The target is methylated-DNA--protein-cysteine methyltransferase from Clavispora lusitaniae.

Target sequence: MKVYYWYVGSELFEGLAGCDSDGTLVYLSLGQWQFLVDVVKRDFLPVKRNHELLAGHPDKQSDGTKETLALLSEILGNPANIDRIGRKIRLRYIFGTSFQRKVWDTLMTIKMGETLTYSEVAARAGGKKGASRAAGHACGANRIALLVPCHRVVSSAGALTGYRWGIDVKRQLLDTERQAAKKGL

Starting minibinder: MLKKLEIAKDEFAKYLRKQMVKNKIQVGYEEDFKKVFLKDFEEFFEKYGKKFGGSEEFKKKLLKFSMTP

This is the structural model for those sequences.
């Protein structure tokens, strides 16, 4: 399968999206644009046998890709819109184990302004007792920022213990979502 | 010096994001991102560099710092 990578962003966030030729999203990272291409190339090494990673080009930007990138730009400009706008974006998992994908499906059920603990996620994903560490590893293995909302998982004490794209970003996302939820957005 | 570099890097990052949005350099494709990055860096430093001391030595350090993970 061919995956094309594209720069995405807003005045608030810089990111890199990976889409198939039809605009189905398989990858979204946050960070600094000048470094994100090296990161996506490393992240695709484990899946290189079945997936060809290519730089995006105007000739490869289908109508579906244009729509996905526009929706991502809108989300990055106002993360309170992750749930509302994100449902318009087609997703496909190309990474992760069977258990990790069950965790990611569980994450997608967490609403804006809400959180779950790692043990709650593990239980809902069908994990055995004590699988909270494995749920934490699955959150760290997530390759689709925002739309697979691993930023909404916290420790039992409510602490932010990790986030693939930086704990400061996680805190900012949670604060934004909590404030938007109070206003009924 | 390091604190000044961190502040300037953050301000440049904000400038870059605003320029990409303002100029409709689309979310999506940019064939030569490094060229855009360097052009916006020169413009940023011309406009705001004196607020950080403005030296060519500081400019070179800021560019290297912004290009380092």
């Amino acid at each position: 399968m061919k995956v094309y990578y594209w720069y995405v962003g807003s005045e608030l966030f810089e990111g890199l999206a990976g889409c198939d030729s039809d605009g189905t999203l398989v990858y979204l990272s946050l960070g600094q644009w000048q470094f994100l291409v090296d990161v996506v190339k490393r992240d695709f090494l484990p899946v290189k046998r079945n997936h060809e990673l290519l730089a995006g080009h105007p000739d490869k930007q289908s109508d579906g890709t244009k729509e996905t990138l526009a929706l991502l730009s809108e989300i990055l400009g106002n993360p309170a819109n992750i749930d509302r706008i994100g449902r318009k974006i087609r997703l496909r998992y190309i990474f992760g184990t069977s258990f990790q994908r069950k965790v990611w499906d569980t994450l997608m059920t967490i609403k804006m302004g809400e959180t779950l603990t790692y043990s709650e996620v593990a239980a809902r994903a069908g994990g055995k007792k004590g699988a909270s560490r494995a749920a934490g590893h699955a959150c760290g293995a997530n390759r689709i920022a925002l739309l697979v909302p691993c930023h909404r998982v916290v420790s039992s004490a409510g602490a932010l213990t990790g986030y693939r794209w930086g704990i400061d970003v996680k805190r900012q996302l949670l604060d934004t979502e909590r404030q938007a939820a109070k206003k009924g957005l | 010096m390091l604190k000044k570099l961190e502040i300037a890097k953050d301000e440049f990052a904000k400038y870059l994001r605003k320029q990409m949005v303002k100029n409709k350099i689309q979310v999506g494709y940019e064939e030569d991102f490094k060229k855009v990055f360097l052009k916006d860096f020169e413009e940023f430093f011309e406009k705001y560099g004196k607020k950080f001391g403005g030296s060519e030595e500081f400019k070179k350090k800021l560019l290297k710092f912004s290009m380092t993970p």

All structures and binding changes described here are computed predictions, not measurements.

What happens when the first trial makes the mutation Arg17Ser, in the binder's first helix? Predicted affinity falls sharply. The arginine lies against the target's Ser10, Glu11, Phe13, Glu14 and Trp33, hydrogen-bonds to the backbone of Glu11 and forms a salt bridge with Glu14. Serine is too short to span this acidic patch, and the variant cannot be placed reliably on the target. The starting design remains the incumbent, the best design so far.

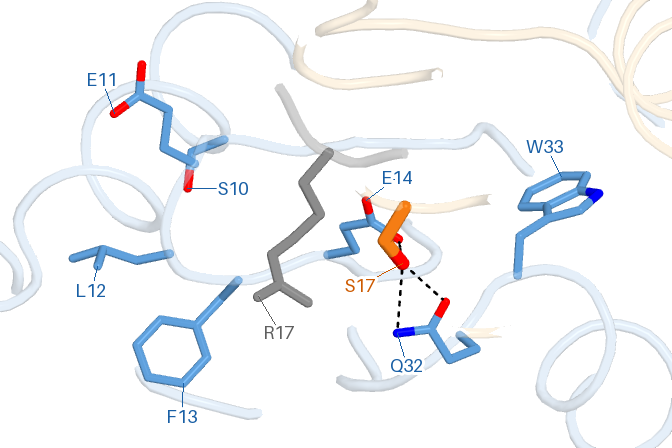
Arg17Ser near the target's Glu11, Glu14 and Trp33, with the old side chain in gray, the new one in orange and target residues in blue. These views use one predicted model apiece and draw its polar contacts as dashes; the text follows the consensus of the predictions, so the two can differ.

How does Arg17Lys, which keeps the positive charge, compare? It too brings a large fall in predicted affinity, with no dependable binding arrangement. Charge alone is apparently not enough. Arginine ends in a flat guanidinium group that donates hydrogen bonds in several directions, which may let it serve the target's Glu11 and Glu14 together as lysine's single amino group cannot.

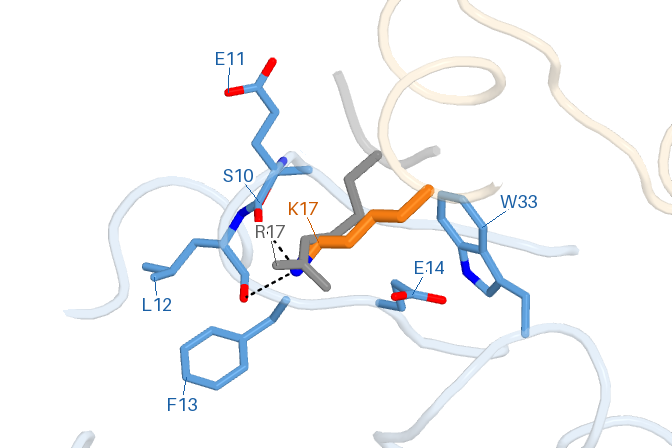
Arg17Lys beside the target's Glu11, Phe13 and Glu14.

What does Gln26Val do in the loop after the binder's first helix? Predicted affinity rises. The glutamine has no consistent partner on the target, whereas valine rests against the target's Trp6. A compact nonpolar side chain suits an aromatic ring, and this gain seems to outweigh the lost contact between the binder's Val21 and the target's Glu11. Val26 is carried forward in the new incumbent.

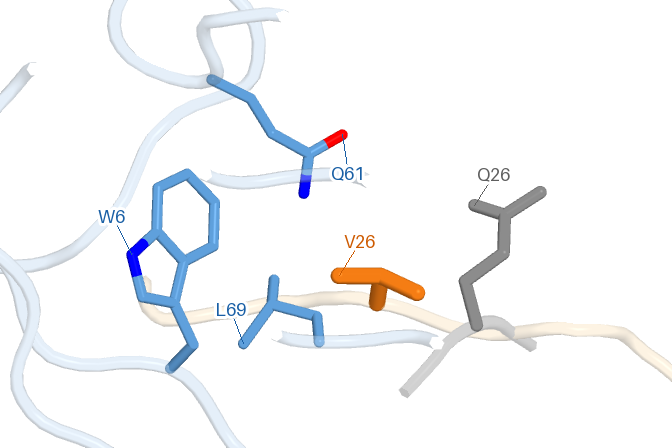
Gln26Val with the target's Trp6, Gln61 and Leu69.

What comes of Met67Phe, in the binder's third helix? Predicted affinity drops steeply. The methionine only grazes the target's Phe35, while the phenylalanine settles against the target's Gln34. The contacts do not explain the loss, though a rigid ring may fit less easily here than a flexible chain.

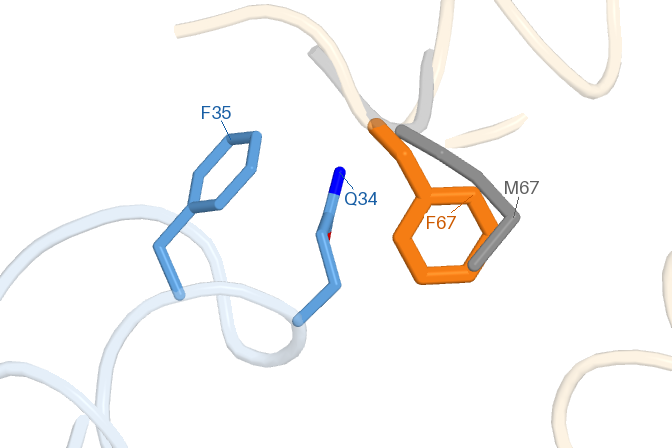
Met67Phe next to the target's Gln34 and Phe35.

Back in the first helix, how does Leu16Asn fare? The fall in predicted affinity is large. Leucine provides a nonpolar surface for the target's Trp33, and with asparagine the binder's position becomes uncertain. A polar amide is probably a poor cover for the indole ring, and asparagine also favors a helix less than leucine does.

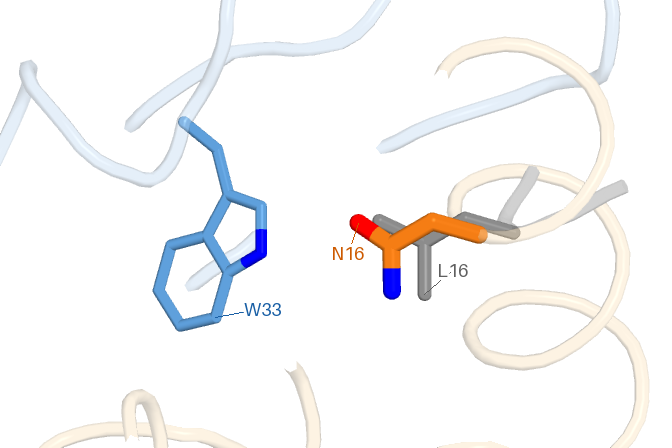
Leu16Asn and the target's Trp33.

What follows from Phe37Leu, which exchanges one hydrophobic residue for another in the binder's second helix? Predicted affinity falls. Phenylalanine leans on the target's Gln34, but leucine keeps no lasting contact with the target. The reach and broad face of the ring seem to matter, beyond its being nonpolar.

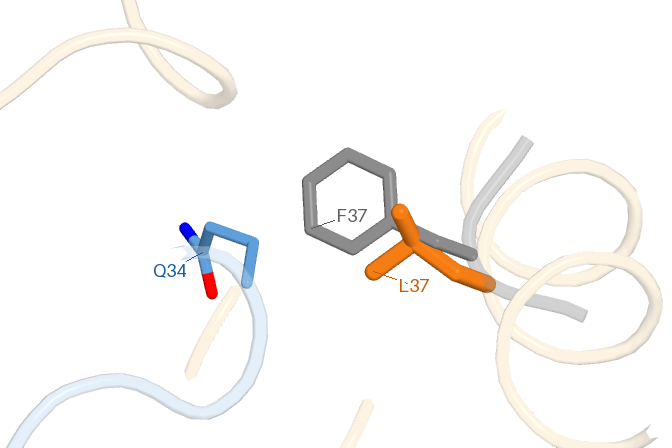
Phe37Leu near the target's Gln34.

What is the effect of Gly28Arg, in the binder's loop? Predicted affinity falls a long way, and no trustworthy complex emerges. The glycine makes only glancing contact with the target's Tyr5, Trp6, Tyr7, Ala55 and Gly56. With so many neighbors, there may be little room for a long side chain, and the loop may also need a backbone shape that glycine adopts most easily.

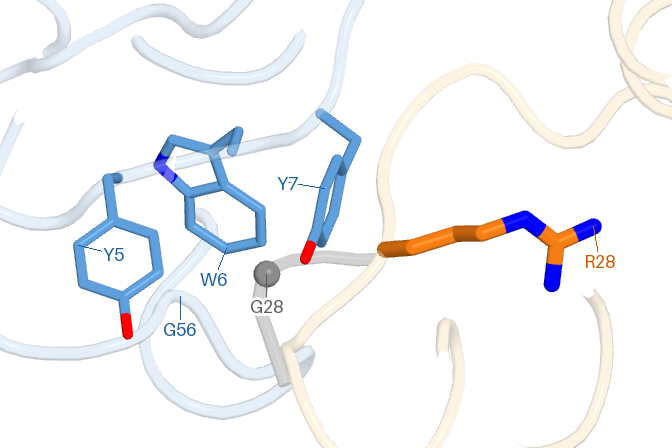
Gly28Arg laid onto the earlier design's pose, with the target's Tyr5, Trp6, Tyr7 and Gly56.

What does Arg17Lys do now that the binder carries Val26? Predicted affinity again falls heavily. The incumbent's arginine still holds the target's Glu11 backbone and Glu14 side chain, and the lysine variant finds no convincing placement. The added contact in the loop evidently cannot compensate.

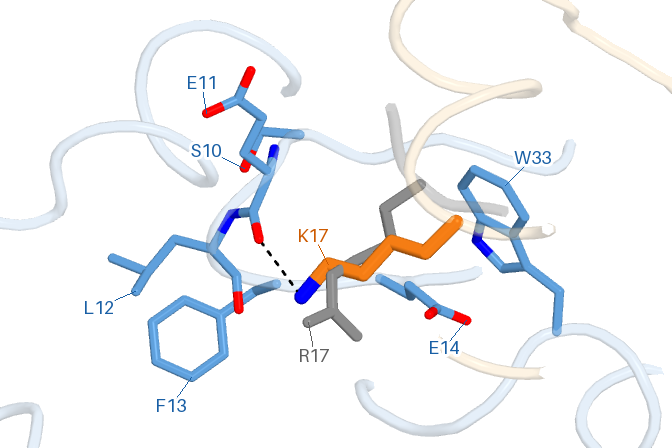
Arg17Lys in the Val26 design, beside the target's Glu11, Glu14 and Trp33.

How does the binder respond to Met67His, with its smaller, more polar ring? Predicted affinity is much lower. Methionine's light touch on the target's Phe35 gives way to a complex too uncertain to interpret. Both rings tried here do badly, which suggests that methionine's slender, flexible shape matters more than its sparse contact would imply.

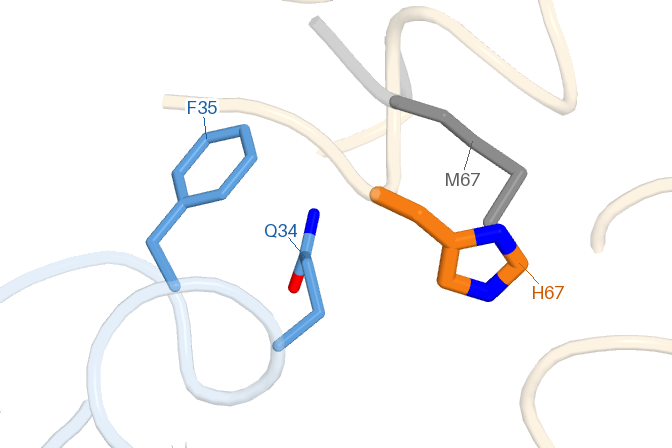
Met67His with the target's Gln34 and Phe35.

What difference does one hydroxyl group make in Phe33Tyr, in the binder's second helix? It causes a large fall in predicted affinity. Phenylalanine nestles among the target's Tyr7, Trp33 and Gln34, while the tyrosine variant has no well-defined docking position. In such an enclosed spot, the hydroxyl may clash or be buried without a hydrogen-bonding partner.

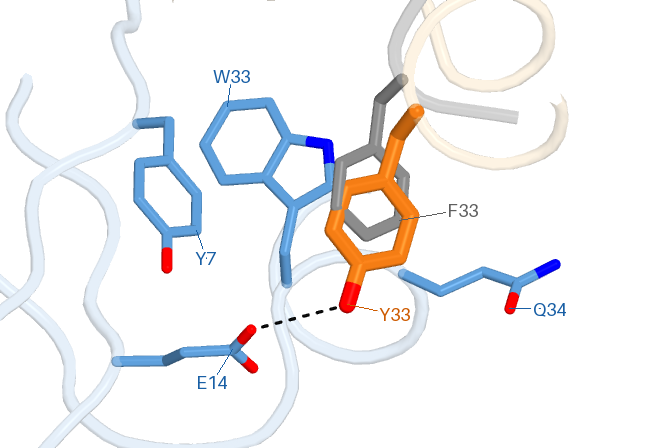
Phe33Tyr among the target's Tyr7, Glu14, Trp33 and Gln34.

What happens with Tyr29Ala, in the binder's loop? Predicted affinity declines sharply. In the incumbent, the tyrosine only brushes the target's Tyr7, Ala55 and Gly56, and alanine still brushes the last two. The larger change is elsewhere: the binder's Leu16, Arg17 and Met20 all lose contact with the target's Trp33, while Met20 picks up the target's Tyr7. That rearrangement is a likely source of the loss.

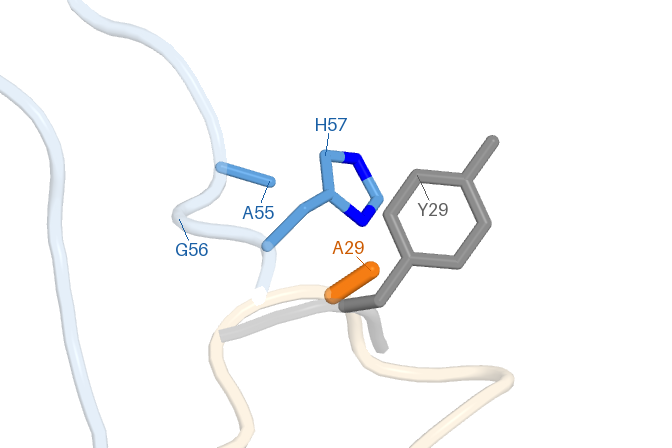
Tyr29Ala beside the target's Ala55, Gly56 and His57.

And what about Tyr29Gln at the same position? Predicted affinity rises. In place of tyrosine's faint contacts, glutamine hydrogen-bonds to the backbone of the target's Ala55 and Gly56, and its own backbone forms a further bond with that of Gly56. Exposed backbone is a natural partner for a side-chain amide, which neither tyrosine nor alanine has. This variant, with Val26 and Gln29, becomes the incumbent.

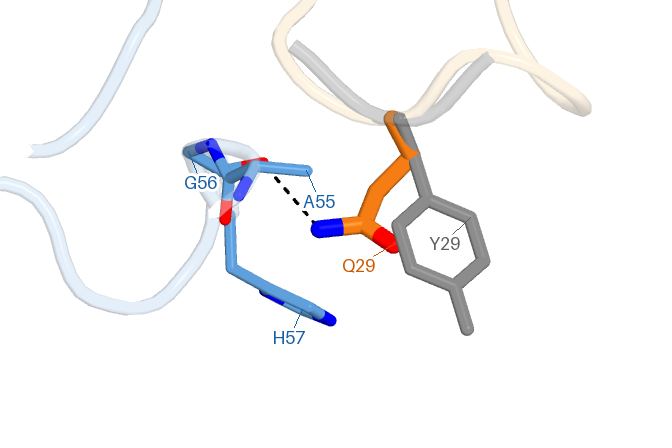
Tyr29Gln beside the target's Ala55, Gly56 and His57.

Where does Asp40Tyr, in the binder's second helix, lead? Predicted affinity goes down. Neither side chain has a stable contact with the target, so the effect appears indirect. The binder's Met20, Val26 and Val27 gain contacts with the target's Tyr7, Pro58 and Trp33, respectively, but its Leu16, Arg17 and Met20 all let go of Trp33. As with Tyr29Ala, predicted binding weakens when the first helix leaves that tryptophan.

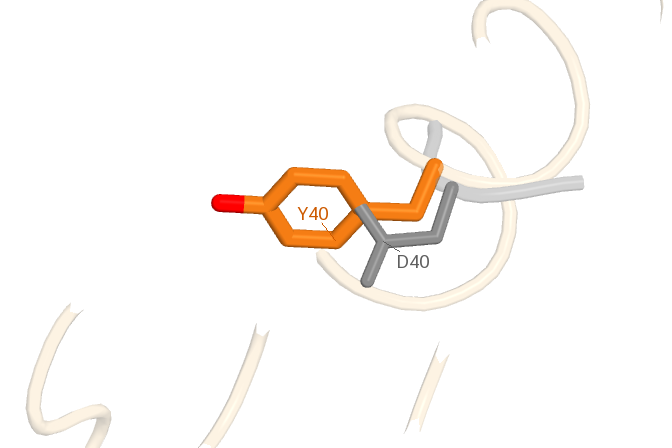
Asp40Tyr, with no target residue close enough to be drawn.

What does Arg17Ser do with both Val26 and Gln29 in place? Once more, predicted affinity falls steeply. Serine cannot supply arginine's salt bridge to the target's Glu14 or its broad contact from Ser10 to Trp33, and the binder's placement is unresolved. Even with two gains in the loop, the design seems to depend on this anchor.

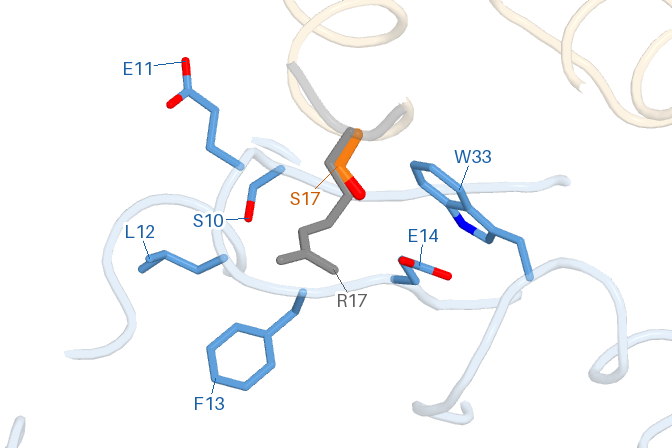
Arg17Ser laid onto the earlier design's pose, with the target's Glu11, Glu14 and Trp33.

How does Ser66Leu play out in the binder's third helix? Predicted affinity goes up. The hydrogen bond from this position's backbone to the target's Gln34 persists, and the neighboring binder residue, Met67, now also rests against Gln34. Leucine makes no new target contact itself, but it favors a helix more than serine does and may steady this end of the binder. Leu66 joins Val26 and Gln29 in the incumbent.

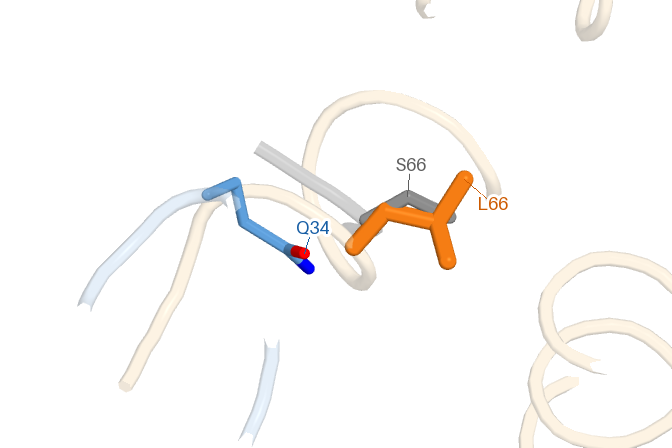
Ser66Leu next to the target's Gln34.

What results from Phe33Val, a smaller nonpolar residue in the second helix? There is a large drop in predicted affinity. Valine keeps contact with the target's Tyr7 but no longer reaches Trp33 or Gln34. The binder's Gln29 also loses its hydrogen bond to the target's Ala55 and its backbone pairing with Gly56. Taken with the tyrosine trial, this suggests a site closely matched to phenylalanine in both size and polarity.

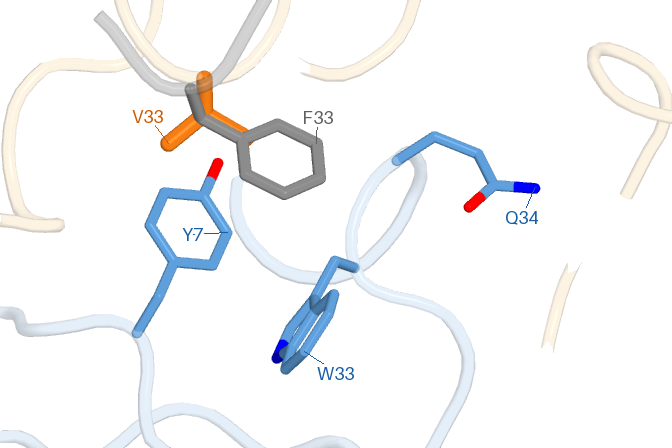
Phe33Val with the target's Tyr7, Trp33 and Gln34.

What does a long, uncharged side chain do in Arg17Met? Predicted affinity falls greatly, and the variant has no credible position on the target. Methionine can mimic arginine's nonpolar stem, but not its hydrogen bond to the target's Glu11 backbone or its salt bridge with Glu14. Together, serine, lysine and methionine suggest that this position needs length, charge and the guanidinium's geometry at once.

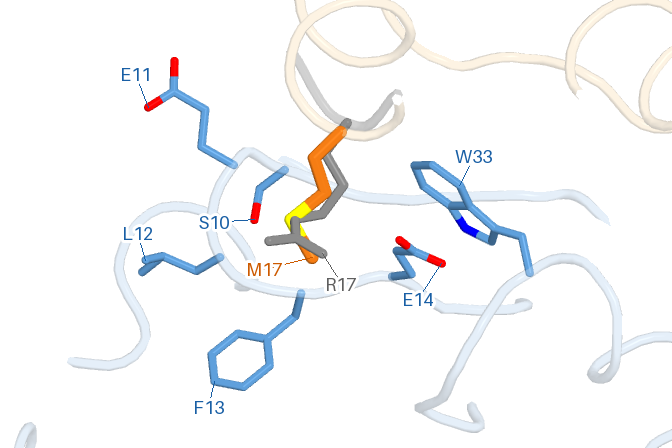
Arg17Met beside the target's Glu11, Phe13, Glu14 and Trp33.

How does Glu30Asn, early in the binder's second helix, turn out? Predicted affinity is far lower. Glutamate touches the target's Val37 and forms a salt bridge with Lys41, although it also sits near the like-charged Asp38. Asparagine keeps the Val37 contact, sheds the repulsion and gains a hydrogen bond to the target's Tyr7. However, the salt bridge is gone, and the binder's Gln29 loses hydrogen bonds to the backbone of the target's Ala55 and Gly56. These losses probably outweigh the gains.

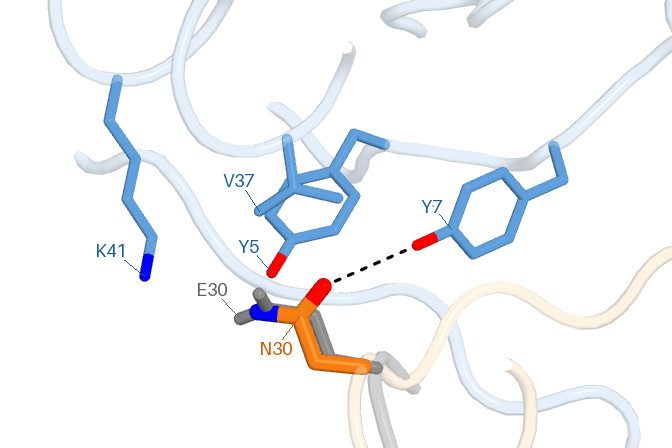
Glu30Asn with the target's Tyr5, Tyr7, Val37 and Lys41.

The best design overall carries Gln26Val, Tyr29Gln and Ser66Leu. Its predicted affinity is far above that of the starting design, and its interface is modelled with confidence.

Final sequence: MLKKLEIAKDEFAKYLRKQMVKNKIVVGQEEDFKKVFLKDFEEFFEKYGKKFGGSEEFKKKLLKFLMTP

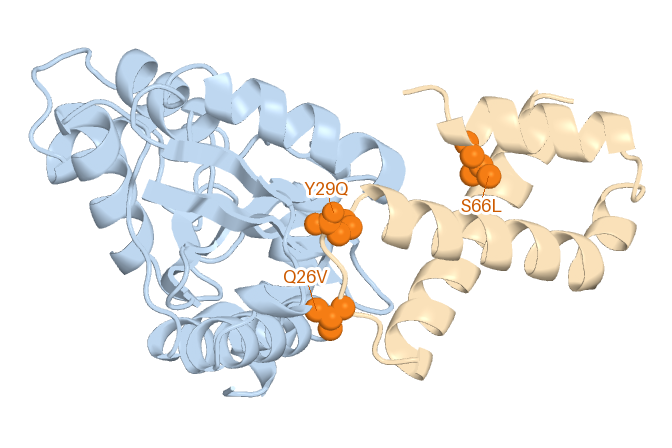
The whole final complex, with the target in pale blue, the binder in pale orange and the side chains that differ from the start as orange spheres.

For this target, the predictions favor an arginine at binder position 17, engaging the target's Glu11 and Glu14. They also favor nonpolar cover for the target's Trp33, supplied by the binder's Leu16, Met20 and Phe33. Phenylalanine is preferred both at binder position 33, between the target's Tyr7, Trp33 and Gln34, and at position 37, against Gln34.

In the binder's loop, the favored pattern is a compact hydrophobic residue at 26 for the target's Trp6, glycine at 28, and glutamine at 29 for the backbone of the target's Ala55 and Gly56. Between them, the binder's Val27 pairs backbone to backbone with the target's Tyr7. Just beyond the loop, glutamate at 30 suits the target's Lys41. At the binder's far end, leucine at 66 and flexible methionine at 67 are favored beside the target's Gln34.

The changes to avoid, by these predictions, are replacing the binder's Arg17 even with lysine, making position 16 polar, shrinking either interface phenylalanine, adding a hydroxyl at 33, crowding 28, trading the acid at 30 for a shorter amide, and putting a ring at 67. So is any mutation, even one away from the interface, that draws the first helix off the target's Trp33.